A methionine in a helix near the target's C-terminus lay beneath side chains from both CDR1 and CDR3 of the starting nanobody. The target was UPF0235 protein GQ469_05510 from Methanosarcinales.

Target sequence: MSIKDAVRDGGDGVLIDIEVTPGTKTVKVPSGYNPWRKRIEVRLSREAQKGKANQQLIRELSGMLGIKENDVTLISGHTAHKKTVRIRGMNLEQVLNLMESMVDKL

Starting nanobody: QVQLVESGGGLVQAGGSLRLSCAASGSIFNIVIMGWYRQAPGKERELVAAILSSGKLLYADSVKGRFTISRDNAKNTVYLQMNSLKPEDTAVYYCNFKTRRYTGGVTDYNNYWGKGTPVTVSS

The two are predicted to dock like this:
Amino acid sequence: MSIKDAVRDGGDGVLIDIEVTPGTKTVKVPSGYNPWRKRIEVRLSREAQKGKANQQLIRELSGMLGIKENDVTLISGHTAHKKTVRIRGMNLEQVLNLMESMVDKL
Amino acid sequence: QVQLVESGGGLVQAGGSLRLSCAASGSIFNIVIMGWYRQAPGKERELVAAILSSGKLLYADSVKGRFTISRDNAKNTVYLQMNSLKPEDTAVYYCNFKTRRYTGGVTDYNNYWGKGTPVTVSS
Repeated sequence: MSIKDAVRDGGDGVLIDIEVTPGTKTVKVPSGYNPWRKRIEVRLSREAQKGKANQQLIRELSGMLGIKENDVTLISGHTAHKKTVRIRGMNLEQVLNLMESMVDKL
Repeated sequence: QVQLVESGGGLVQAGGSLRLSCAASGSIFNIVIMGWYRQAPGKERELVAAILSSGKLLYADSVKGRFTISRDNAKNTVYLQMNSLKPEDTAVYYCNFKTRRYTGGVTDYNNYWGKGTPVTVSS
């Protein structure tokens, strides 16, 4: 099972399947990969309520990838821990390999 | 704080070539990705090319076959050879190093950015 199962071409950008643990002491984006759920794991310090964790996710992921926040869009899971984001400004190979490099060395 | 310094940008005619260089002003440890981004006025910043610590090379679709990224690990220097330049390649080019480090059970991620080197490709 590999990180490839969480990253796919969505036509209008690259899609990443994510599982968020909100309200943690430290922020980690990414914090790991769950091969059973096929999701990239993240830890966020903001609580899930009122969209605060969603805003933090976009900021942290865009910063890690080196792209603008507007190029990271939450497309599903706005109120759930299991989320899907869309990435613009990078192709599938770029997103996949950057995420593998950041996750596999944890 | 360490600074990345780009060089090699400038004005060139379409079809021409430029070689960009980027070096750190100090020591950077635990580099996992070296890369080049670019941003044209009014456009989104995009990843142009990257070298992973594994040696794997990544390119934007628009530059494949024309641009070549390379590095000199002894000097912590990354290069971008840009051939067959087009007016659409006009942008400010930014060097980026990404690091990852474990300290006391915590993963620490850093991005080091250069100030950018302008590239203008004229007809």

That methionine was target M102. Numbering is sequential along each chain, not an antibody scheme, and residues belong to the binder unless marked as the target's. All structures and effects on binding were computed, not measured in a laboratory. Each step was compared with the parent sequence, the best design up to that point.

## Step 1: I33T + K98R + D108E

I33 in CDR1 rested against target L98, S101 and M102. In CDR3, K98 hydrogen-bonded to the backbone of target M64, while D108 had no lasting contact. The mutations were predicted to weaken binding greatly and were dropped. The binder could not be placed reliably, leaving the cause unresolved.

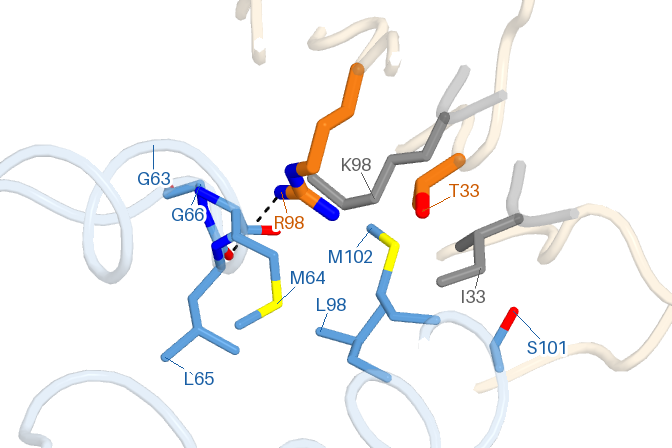
K98R and I33T near target M64, L98 and M102, with old side chains gray, new ones orange and target residues blue. In every panel, a dashed line is a polar contact in that particular model; only those that persist from model to model count as bonds in the text.

## Step 2: L52F + Y59W + K98Q + G105L

In CDR2, L52 touched target N97 and the Y59 backbone bonded to target N91. K98 bonded to target M64, and G105 grazed target K28. This set was predicted to diminish binding sharply and was discarded. Three side chains had grown, but without a dependable complex none could be blamed.

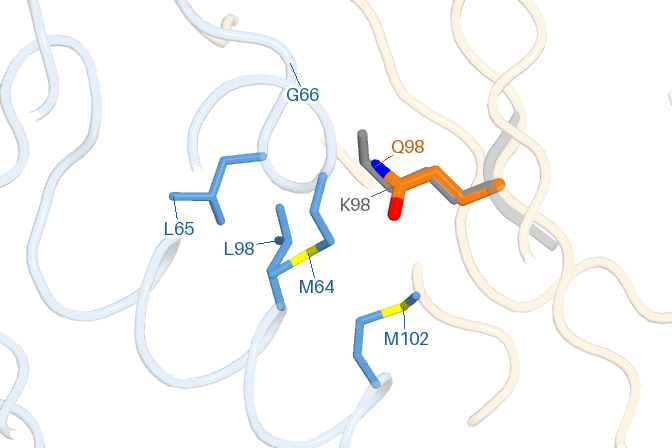
K98Q, overlaid on the earlier pose, near target M64, L65 and M102.

## Step 3: L58F

L58 in CDR2 lay against target E93, Q94 and N97. Phenylalanine was predicted to weaken binding severely, so leucine stayed. No credible pose emerged; a rigid ring may have been too bulky against this helix.

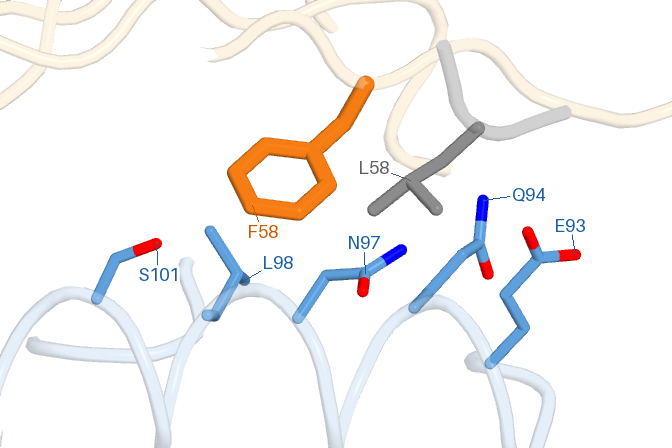
L58F beside target E93, Q94 and N97.

## Step 4: I33E + S53E + Y109F + N111W

I33 covered target L98, S101 and M102, and S53 had no regular partner. Y109 touched target V29, P30 and M102 and bonded to the target P30 backbone, while N111 bonded to that of target G63. Together, the mutations were predicted to diminish binding heavily and were rejected. Placement was uncertain, though a charge facing hydrophobic residues at position 33 was one plausible liability.

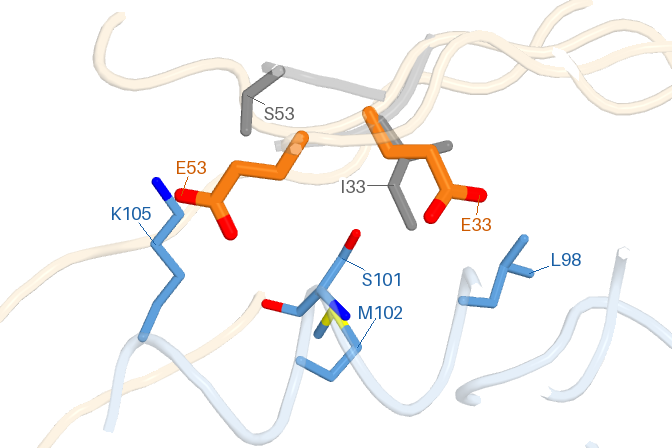
I33E and S53E, overlaid on the earlier pose, near target L98, S101, M102 and K105.

## Step 5: Y109H

Y109 in CDR3 spanned the gap between target V29, P30 and M102. Histidine was predicted to strengthen binding, and the variant became the parent sequence. H109 touched target M102 and hydrogen-bonded to its backbone. The smaller ring may have fitted more easily while still offering a polar group.

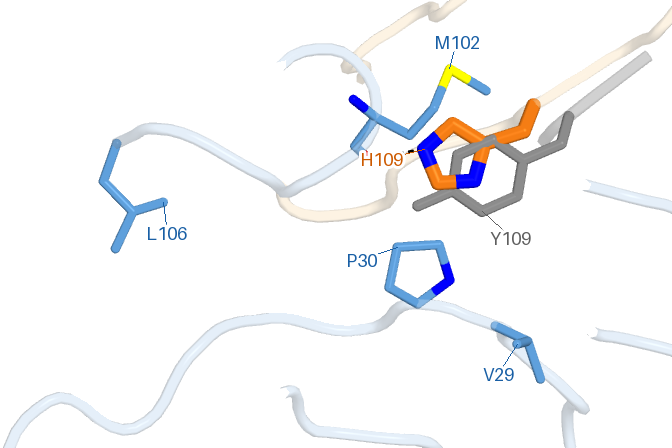
Y109H among target V29, P30, M102 and L106.

## Step 6: T99A

T99 in CDR3 only brushed target M102. Alanine was predicted to leave binding essentially unchanged and was not adopted. Its contact was equally faint, suggesting that this side chain contributed little.

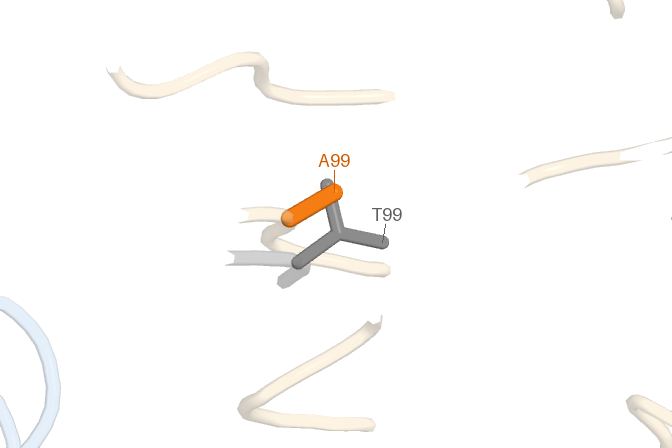
T99A, with no target residue close enough to be drawn.

## Step 7: K98V + V106S + N111Q

K98 and N111 bonded to the backbones of target M64 and G63, respectively, and V106 grazed target K28. These CDR3 mutations were predicted to weaken binding markedly, and the parent sequence stood. No trustworthy interface was available to explain the loss.

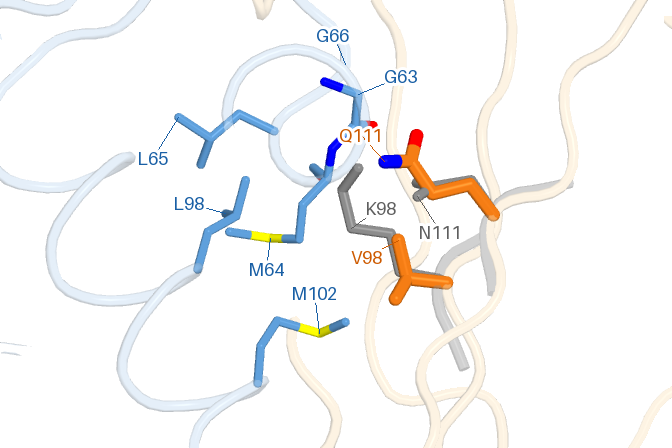
N111Q and K98V, overlaid on the earlier pose, near target G63, M64 and M102.

## Step 8: S53N + V106S + T107L + N111Q

S53 lacked a steady partner, V106 skimmed target K28, T107 bonded to target K28 and D104, and N111 to the target G63 backbone. The combination was predicted to boost binding, and all four mutations were carried forward.

S106 and the L107 backbone now hydrogen-bonded to target K28, and L107 touched target S31. Q111 kept the bond to target G63, while N53 remained free. Better anchoring of CDR3 at the target strand may have helped, although no mutation was isolated.

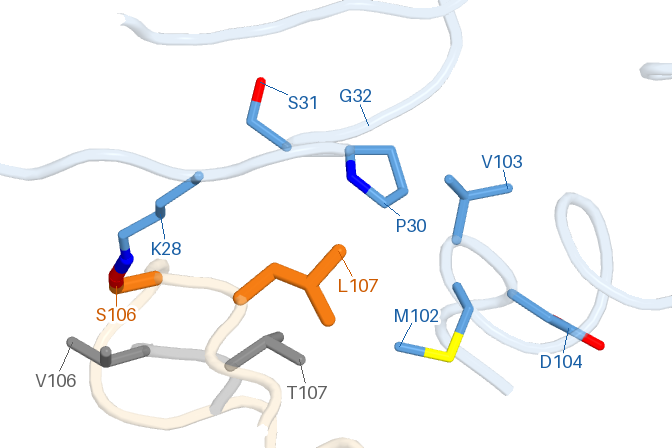
T107L and V106S near target K28, S31 and D104.

## Step 9: K98R + L107T + H109Y + Q111N

K98 contacted target M64 and M102, L107 target K28 and S31, H109 target P30 and M102, and Q111 target G63. The set was predicted to diminish binding steeply and was abandoned. No pose was well supported. Three mutations undid earlier ones, including the favorable Y109H, so arginine could not be singled out.

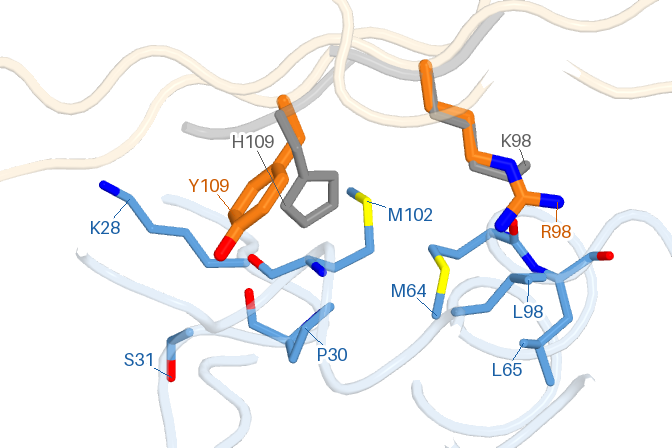
H109Y and K98R, overlaid on the earlier pose, near target P30, M64 and M102.

## Step 10: L52F

L52 leaned on target N97. Phenylalanine alone was predicted to weaken binding considerably and was not kept. F52 reached target N97, L98 and S101, but framework L47 lost its contacts with target Q94 and L98, and K56 its salt bridge to target E93. The ring may have crowded the helix, though the contacts did not establish this.

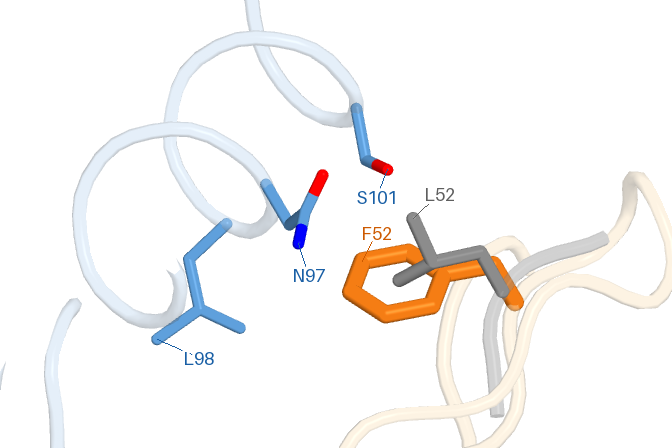
L52F against target N97, L98 and S101.

## Step 11: L52Y + L58R + R100T

L52 and L58 lined the target helix around N97. R100 in CDR3 touched target M102 and bonded to the backbones of target S101 and D104. Replacing them was predicted to diminish binding drastically, so all three remained. The complex was too uncertain to interpret, although tyrosine repeated the aromatic bulk of step 10.

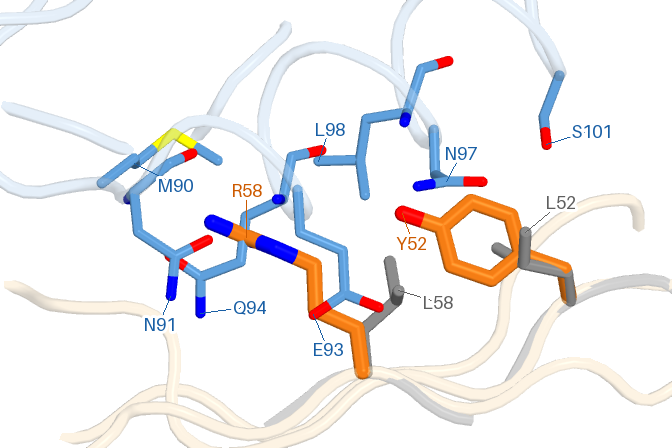
L58R and L52Y, overlaid on the earlier pose, near target E93, Q94 and N97.

## Step 12: K98V

K98 bonded to the target M64 backbone and lay against target M102. Valine was predicted to strengthen binding greatly and entered the parent sequence. V98 only grazed target M64, but I33 gained contact with target M102, and N53 and K56 bonded to target S101 and N97, respectively. Removing a long, charged side chain from between two methionines probably let the surfaces settle together.

The L47 and K56 contacts lost in step 10 were lost here too, so they hardly explained that result. Context also mattered: the variant in step 7 differed from this one only in lacking S53N and T107L.

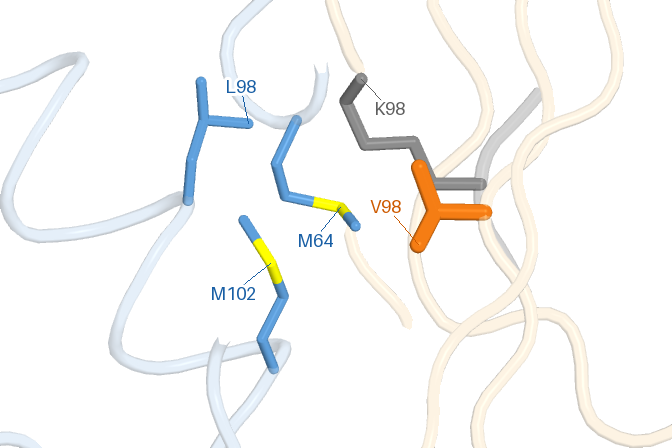
K98V near target M64, L98 and M102.

## Step 13: R100Q

R100 touched target M102 and hydrogen-bonded to the backbones of target S101, M102 and D104. Glutamine was predicted to weaken binding profoundly, and arginine was retained. No reliable arrangement was found. Arginine's reach and positive charge likely suited the exposed carbonyls at the helix end, which a shorter, neutral amide could not cap as well.

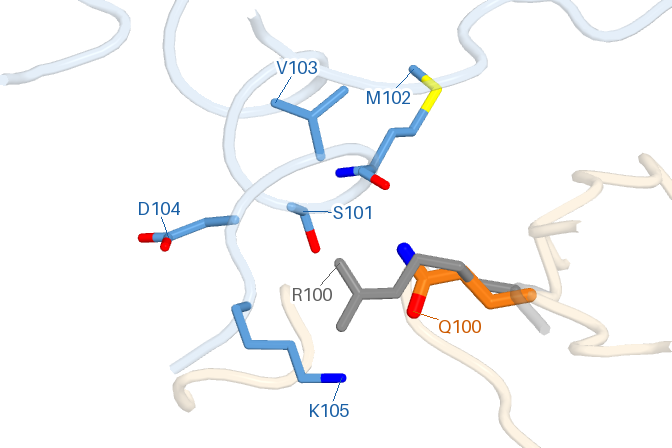
R100Q, overlaid on the earlier pose, near target S101, M102 and D104.

## Step 14: D108T

D108 in CDR3 rested against target K28. Threonine was predicted to make little difference to binding, and the parent sequence was kept. The pose shifted, bringing T108 against target V27 and E60 and V32 against target M102, while I33 left target S101. Gains and losses apparently balanced.

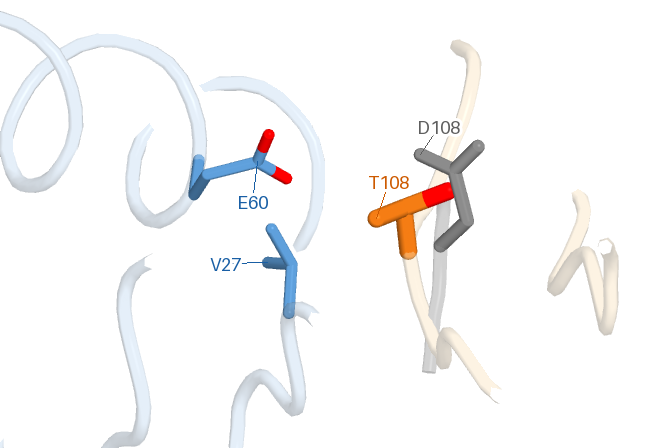
D108T near target V27 and E60, with the old binder overlaid on the new pose.

## Step 15: N53L + R100V + L107Y + Q111E

N53 bonded to target S101, R100 capped the same helix, L107 contacted target S31 and V103, and Q111 bonded to the target G63 backbone. The four mutations were predicted to diminish binding substantially and were set aside.

The binder adopted a different pose, with L53 against target K105 and Y107 against target V29, E60, G63 and M64. V100 merely brushed target M64, and E111 had no stable partner. Losing the arginine may have sufficed, given step 13.

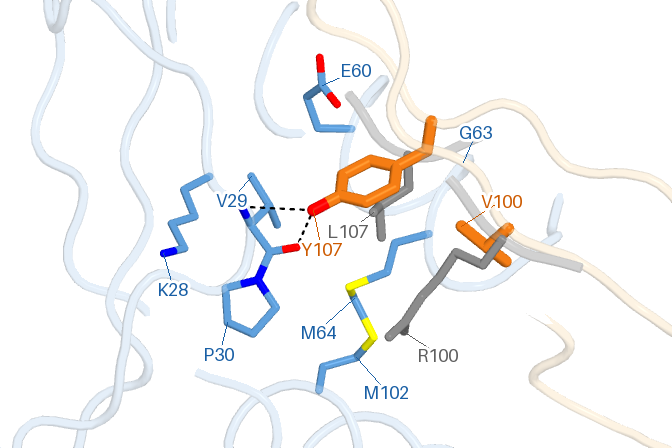
L107Y and R100V near target V29, E60, M64 and M102, with the old binder overlaid on the new pose.

## Step 16: I33T + L52I + D108T

I33 covered target L98, S101 and M102, L52 touched target N97, and D108 target K28. This trio was predicted to boost binding and was adopted. The pose shifted: T33 scarcely reached target M102, which V32 now contacted, I52 touched target N97 and L98, and T108 met target V27 and E60. Since D108T alone had been neutral, the gain probably required I33T, L52I or both.

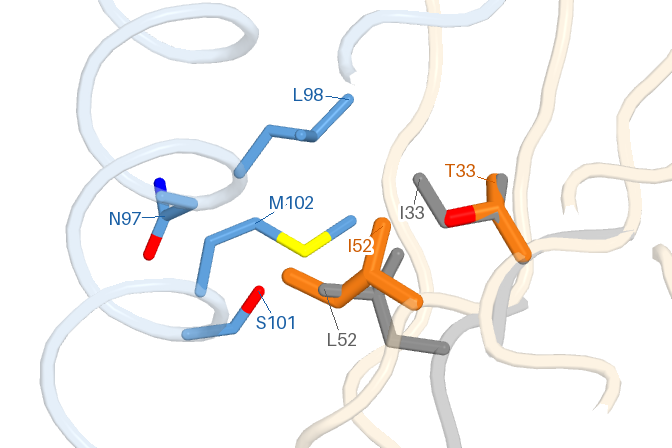
L52I and I33T near target N97, L98 and M102, with the old binder overlaid on the new pose.

## The final design

Step 16 gave the best design overall, with a confidently modelled interface and far stronger predicted binding than the start. It carried I33T + L52I + S53N + K98V + V106S + T107L + D108T + Y109H + N111Q.

Final nanobody: QVQLVESGGGLVQAGGSLRLSCAASGSIFNIVTMGWYRQAPGKERELVAAIINSGKLLYADSVKGRFTISRDNAKNTVYLQMNSLKPEDTAVYYCNFVTRRYTGGSLTHNQYWGKGTPVTVSS

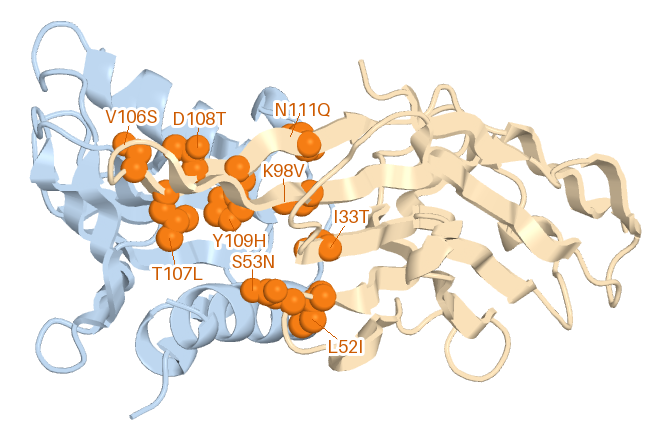
The final complex, with the target pale blue, the binder pale orange and side chains that differ from the start as orange spheres.

## What the predictions favored

Around target M64 and M102, the predictions favored compact side chains: valine over lysine at binder position 98, and histidine over tyrosine at 109. They favored arginine at 100, bonding to backbone at the end of the target's last helix. Along target Q94, N97 and L98, aliphatic residues at 52 and 58 were preferred.

Support was less direct for S106 and L107, which bonded to the target V27–V29 strand, and for Q111, which bonded to backbone at target S62 and I67, because these arrived together. Framework Y37 and L47 and the salt bridges from E44 and K64 to target R88 and E93 also contributed contacts but were never varied. Positions 99 and 108 tolerated small, neutral replacements.

The changes to avoid were aromatic rings at 52 or 58 and any loss of R100, and contact gained through sheer bulk was no guarantee of stronger predicted binding.